Student: The target is the viral A-type inclusion protein from Aureispira: MKYLFLCLAFIGLLTVACEEKAAEEDKTQVEDTADFKLSSQAEDLYQIVGEKHDTAMLLMKNIEQAKSALRLKMEGLETGAEKDAILDLLMALKKADDGMMNWMREFKSTELNDEEYKAMSEQEIMAYLKKEEQKIEQVHIDMLTSIENGKKFLEK

The starting minibinder is: DEELAEKLIRRLERRPGLADDAEELRRLVRRGDDDDFFEELDILQRLKQRVRDDDDDLDEEERHELKRAIRFLFRFLFRRWHEAQARRDDDDD

A model of the two together, with the target as the first chain:
């Protein structure tokens, strides 16, 4: 709405209220004619999220290697503490693997989910991408932790 | 998504600095052998590094578009590989 934009310019004398009104105006103005481009700021954050995903993805080899080595070590073991420890490690590796797959399944990309991005304000896009950055960071940590625990067990 | 992946690989292949790795990636992806996944990842990582470091004719918008294409390919190949692993787990475990 053009009138809300003019109101924010006039409210420049009240800086705190102006910032709150500017954020509210961004939320109420949906870009229905946009060409599907993210703003420069959103694009930078989108690239950061993607880079974290790509980096964590490289750990899939380490997860698979750890699973295979632990399964081999478990062969021939009777029910007991050592077998239980291996099963716990395998469960953690599977959970980390599932976490990456679930993140990928749920993450909204500009290539496949452009209509959802078009329906969001700039503030909503930034909030979404920051939330997803934190999620993929946690997935990466879970992968590293499960791999490290598996490696420490195998080195005993 | 396979049609889009092929289109994006060919787009990467048209750029001189990326052509050899993109051609190899296309060959592996077409073969569809899930044992190739980690080699496909290595190729994608090399492509990403070249896009990041190569500043010959790439402006920032082109760089971002190529990064997005490579990222889509990471996700496509991981999803395909993960589905293949799930089928193996059902057979043996």

Tutor: Every structure and binding outcome here comes from computation rather than experiment.

Student: Should I expect His82→Leu in the binder to boost binding?

Tutor: No, a decline is predicted. His82, on binder helix 4, hydrogen-bonds to target Asp97 and lies against Met101. With leucine there is no reliable pose to inspect, though losing the polar ring may be the cost. The starting design remains the incumbent, our best so far.

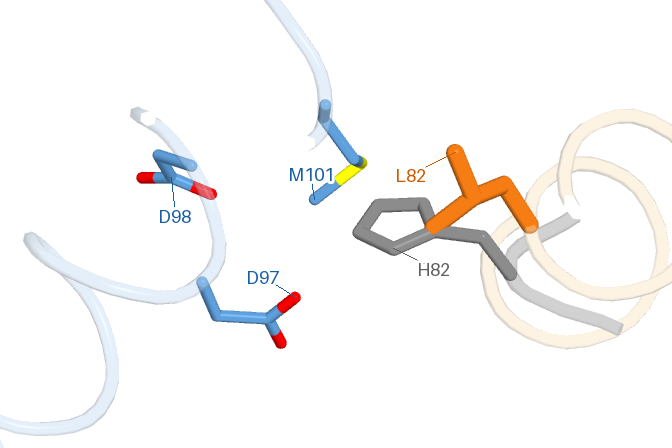
His82→Leu near target Asp97, Asp98 and Met101, with the old side chain gray, the new one orange and target residues blue. In every panel, a dashed line is a polar contact in that particular model; the text follows the consensus of the predictions, so the two can differ.

Student: How would you classify Glu61→Gln with Arg68→Pro?

Tutor: Affinity-reducing in the model, so both are dropped. On helix 4, Glu61 forms a salt bridge with target Lys37, while Arg68 pairs with target Glu43 and hydrogen-bonds to Thr110. The variant has no dependable pose. It removes both charges, and proline tends to disrupt helices, but the blame cannot be divided.

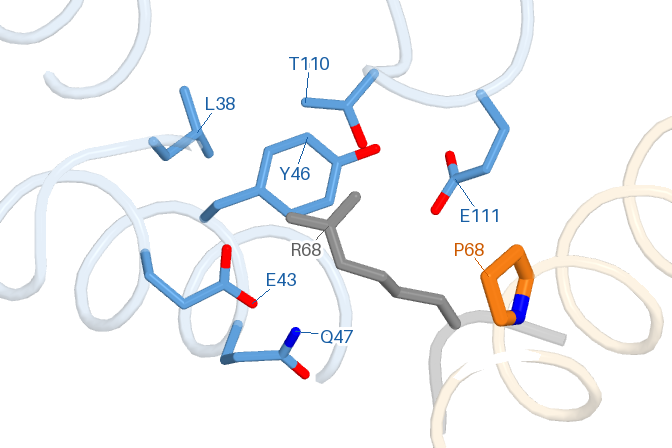
Arg68→Pro near target Glu43, Tyr46, Gln47 and Thr110.

Student: True or false: His82→Tyr would boost affinity.

Tutor: True, predicted affinity rises, giving a new incumbent. Tyrosine rests against target Asp97 and Met101 and hydrogen-bonds to Asp98, although two binder contacts elsewhere disappear. Given the leucine result, this site seems to suit a ring bearing a polar group.

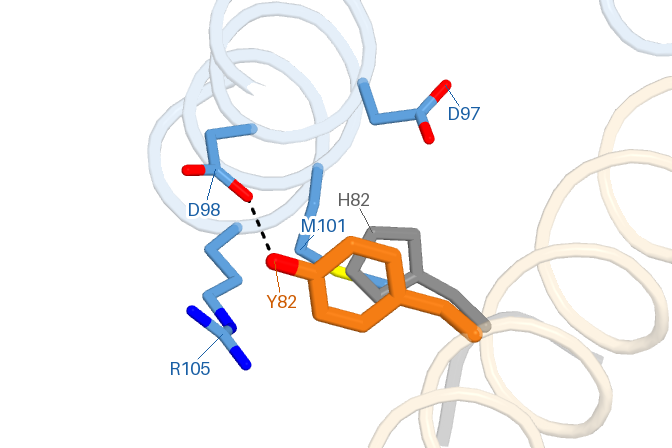
His82→Tyr near target Asp97, Asp98 and Met101.

Student: Should I expect Phe78→Tyr to help?

Tutor: No, expect about the same binding, so Phe78 stays. Both rings reach from helix 4 into target Met57, Met60, Met100, Met101 and Met104. The hydroxyl adds a hydrogen bond to the target's Asp97 backbone, perhaps only repaying the cost of leaving water.

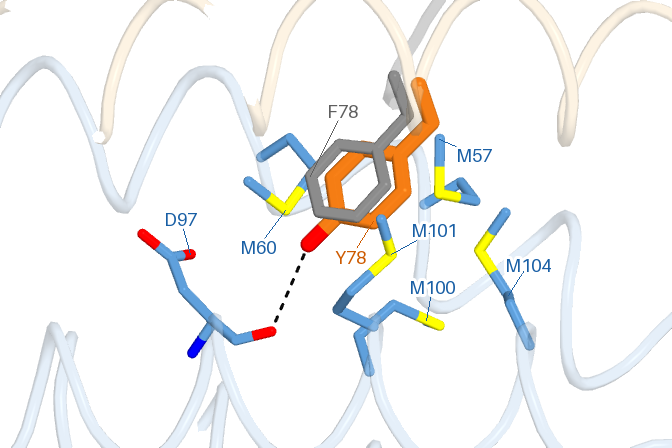
Phe78→Tyr among target Met57, Met60, Asp97, Met100, Met101 and Met104.

Student: Is Arg71→Lys enhancing, reducing or neutral?

Tutor: Predicted to reduce affinity, so it is discarded. Arg71, on helix 4, hydrogen-bonds to target Gln47, covers Gly50 and forms a salt bridge with Asp54. Lysine only grazes the target, and the pose moves. Charge alone seems insufficient, and arginine's broad, flat end may matter.

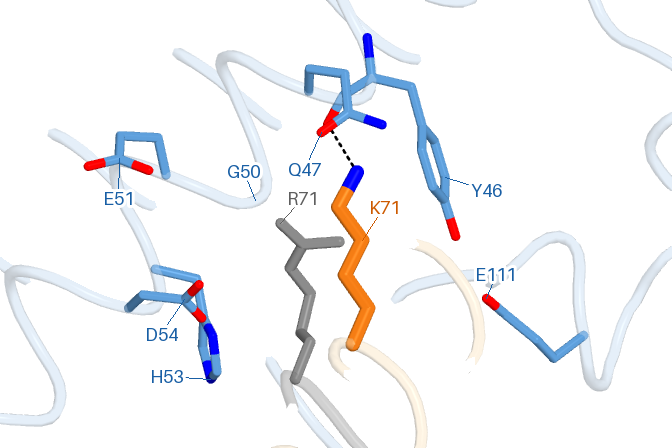
Arg71→Lys near target Gln47, Gly50 and Asp54.

Student: True or false: Arg75→Met would raise affinity.

Tutor: True in the model, and it joins the incumbent. Methionine keeps this helix 4 position against target His53 and Met104 and adds Trp103. A flexible, uncharged chain probably suits that largely nonpolar patch.

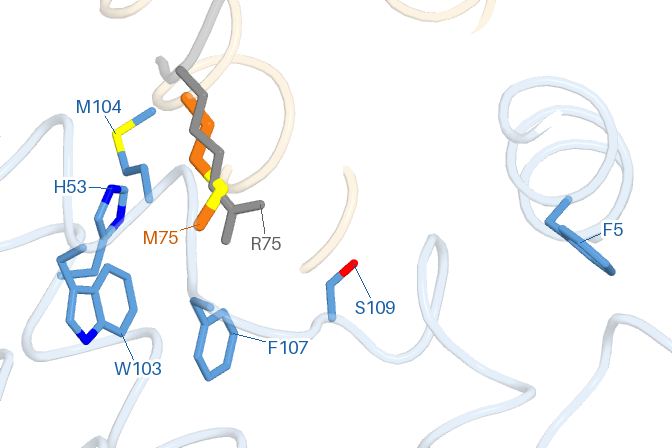
Arg75→Met near target His53, Trp103 and Met104.

Student: Should I expect a boost from His64→Asn?

Tutor: Yes, a boost is predicted, and we keep it. His64, on helix 4, leans on target Gln47. Asparagine holds that contact and also hydrogen-bonds to Glu43, so its small amide appears better matched to these polar neighbors.

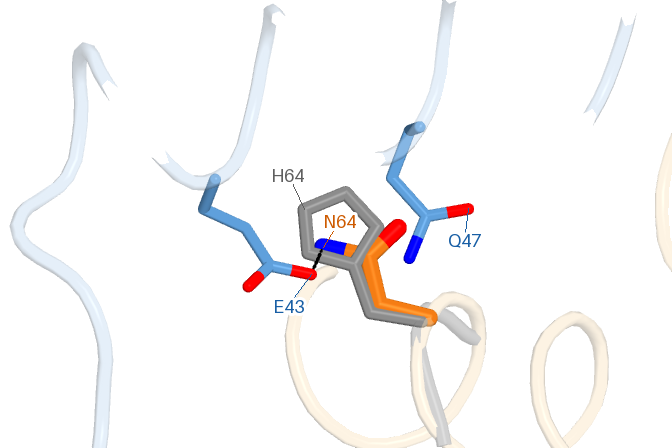
His64→Asn near target Glu43 and Gln47, with the old binder laid onto the new pose.

Student: How would you classify Ala86→Glu?

Tutor: Predicted to be neutral, leaving the incumbent unchanged. Ala86, late in helix 4, has no lasting target contact. In a shifted pose, glutamate pairs with target Lys94 but also approaches the negative Asp98, so attraction and repulsion may cancel.

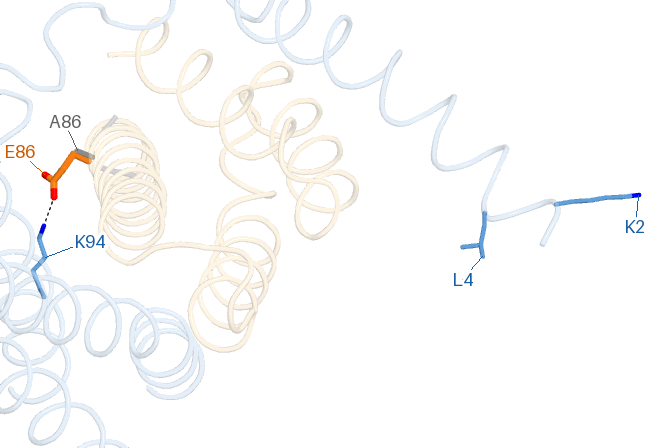
Ala86→Glu with target Lys2, Leu4 and Lys94.

Student: True or false: Arg11→Ile with Phe76→Leu would boost affinity.

Tutor: False, computed affinity falls, and neither is kept. Position 11, on helix 1, has no steady target contact either way. Position 76, on helix 4, goes from none to touching target Leu13. The pose moves, and binder Asn64 and Arg68 lose their packing against target Gln47 and Glu111. That may explain the decline, but it singles out neither substitution.

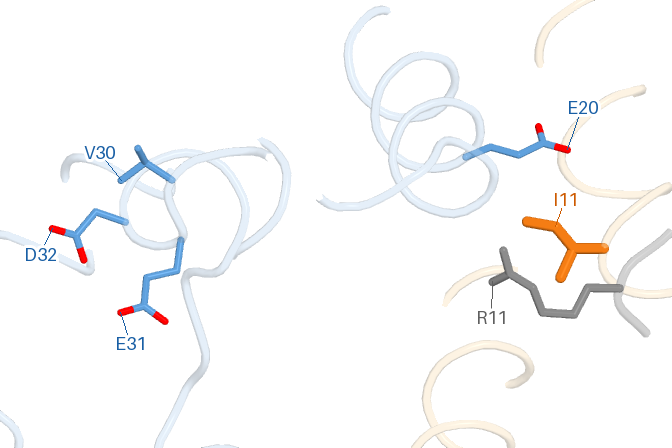
Arg11→Ile with target Glu20, Val30, Glu31 and Asp32.

Student: Should I expect Met75→Arg with Asp90→Ala to help?

Tutor: No, expect weaker binding, so the incumbent stands. Arginine hydrogen-bonds to the backbone of target Met104 but gives up Trp103. Position 90, on helix 4, stays clear of the target as either residue. The earlier step at 75 makes the reversal the likelier cause, though a contribution from Ala90 is possible.

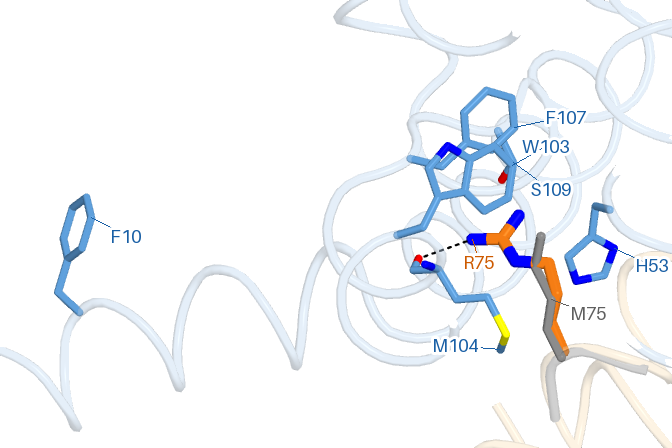
Met75→Arg near target His53, Trp103 and Met104.

Student: What class does Arg11→Tyr alone fall into?

Tutor: Neutral by prediction, and it is not retained. Neither side chain engages the target steadily, and binder Arg68 loses its packing against target Glu111 at no evident cost.

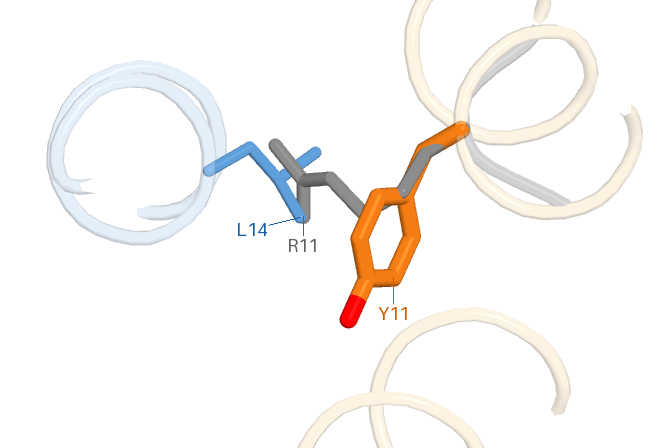
Arg11→Tyr with target Leu14, the old binder laid onto the new pose.

Student: True or false: Phe74→Ile would raise affinity.

Tutor: True, modelled affinity goes up, and this becomes the incumbent. Phe74, on helix 4, touches target Asp54, Met57 and Leu58, while isoleucine keeps only the first two. The pose shifts, so a smaller side chain may let the helix settle better, but the contacts themselves do not explain the gain.

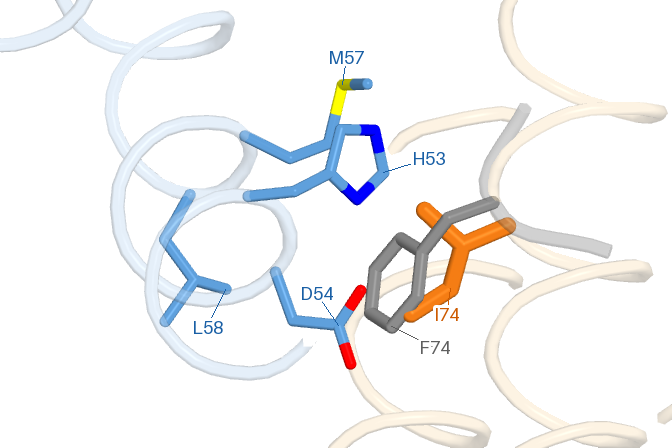
Phe74→Ile near target Asp54, Met57 and Leu58.

Student: Should I expect Lys48→Ser to boost binding?

Tutor: No, little change is predicted, so Lys48 stays. From helix 3 it forms salt bridges with target Glu51 and Asp54, which serine loses. In the shifted pose, binder Asp42 pairs with target Lys61 and binder Lys67 with target Glu51, which may compensate.

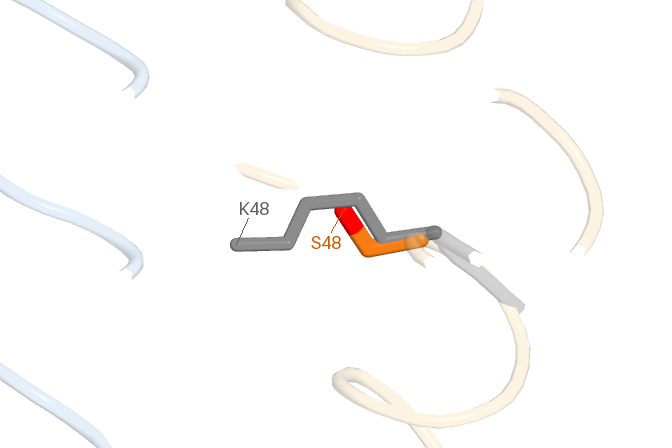
Lys48→Ser, with the old binder laid onto the new pose and no target residue close enough to draw.

Student: Is Phe78→Ile enhancing, reducing or neutral?

Tutor: Strongly affinity-reducing in the model, so it is dropped. Isoleucine still touches target Met57, Met60 and Met104 but loses Met100 and Met101. The pose moves, trading several contacts elsewhere. Since tyrosine is tolerated, this methionine cluster appears to need an aromatic ring's reach and flat face.

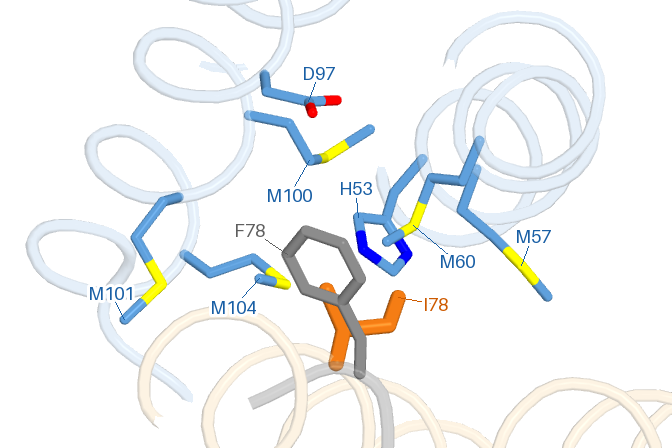
Phe78→Ile among target Met57, Met60, Met100, Met101 and Met104.

Student: True or false: Gln45→Asp with Arg71→Phe would boost affinity.

Tutor: True, predicted affinity rises, and both enter the incumbent. Position 45, on helix 3, touches target Leu58 before and after. Phe71 gives up the salt bridge to target Asp54 but, in a shifted pose, covers Gly50 and meets Tyr46, His53, Trp103 and Phe107. Glycine leaves room for a ring among those aromatics, a plausible source of the gain, although neither substitution is tested alone.

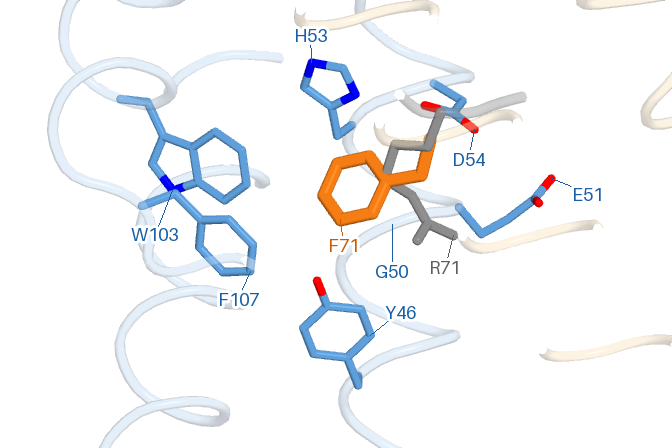
Arg71→Phe near target Tyr46, Gly50, His53, Trp103 and Phe107.

Student: Should I expect the binder's Asp54→Ile to help?

Tutor: No, expect essentially unchanged binding, and the incumbent stands. This helix 3 position makes no lasting target contact with either side chain.

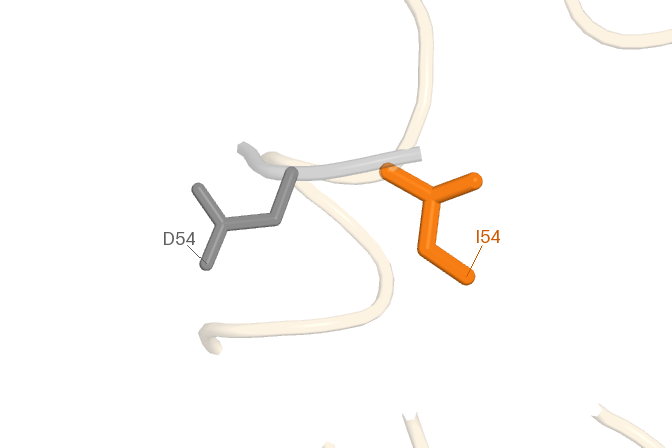
Binder Asp54→Ile, with the old binder laid onto the new pose and no target residue near enough to show.

Student: Which design is best overall?

Tutor: The one carrying Gln45→Asp, His64→Asn, Arg71→Phe, Phe74→Ile, Arg75→Met and His82→Tyr. It is predicted to bind far better than the start, with a confidently modelled interface.

Its sequence is: DEELAEKLIRRLERRPGLADDAEELRRLVRRGDDDDFFEELDILDRLKQRVRDDDDDLDEEERNELKRAIFFLIMFLFRRWYEAQARRDDDDD

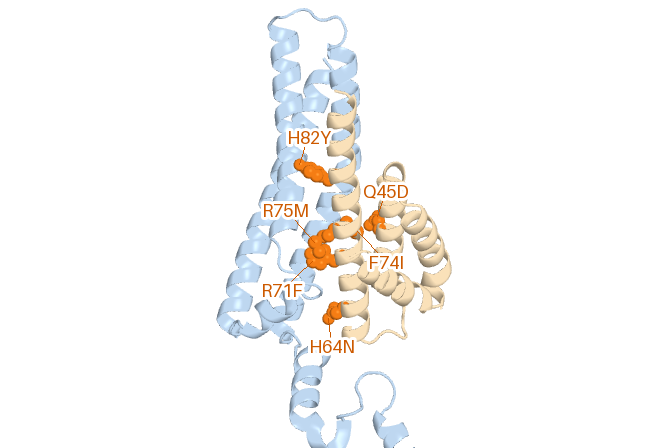
The final complex, with the target pale blue, the binder pale orange and side chains that differ from the start as orange spheres.

Student: What does this target want from a binder?

Tutor: The predictions favor a largely nonpolar face on binder helix 4. They call for an aromatic ring at 78 in the target's methionine cluster, methionine at 75 by target His53 and Met104, and isoleucine at 74 against target Met57. Phenylalanine at 71 fits among the target's aromatics, though its benefit is seen only together with Asp45. Binder Phe38, Leu41 and Trp81 add packing around target Met57 and Met60.

At the edges, the predictions favor side chains that can hydrogen-bond: tyrosine at 82 for target Asp98 and asparagine at 64 for target Glu43. Binder Glu61 and Arg68 supply complementary charges, while Lys48's salt bridges appear replaceable.

They argue against isoleucine at 78, leucine at 82, lysine at 71, arginine at 75, and Gln61 combined with Pro68. Single substitutions at binder positions 11, 54 and 86, outside the main interface, bring no predicted gain.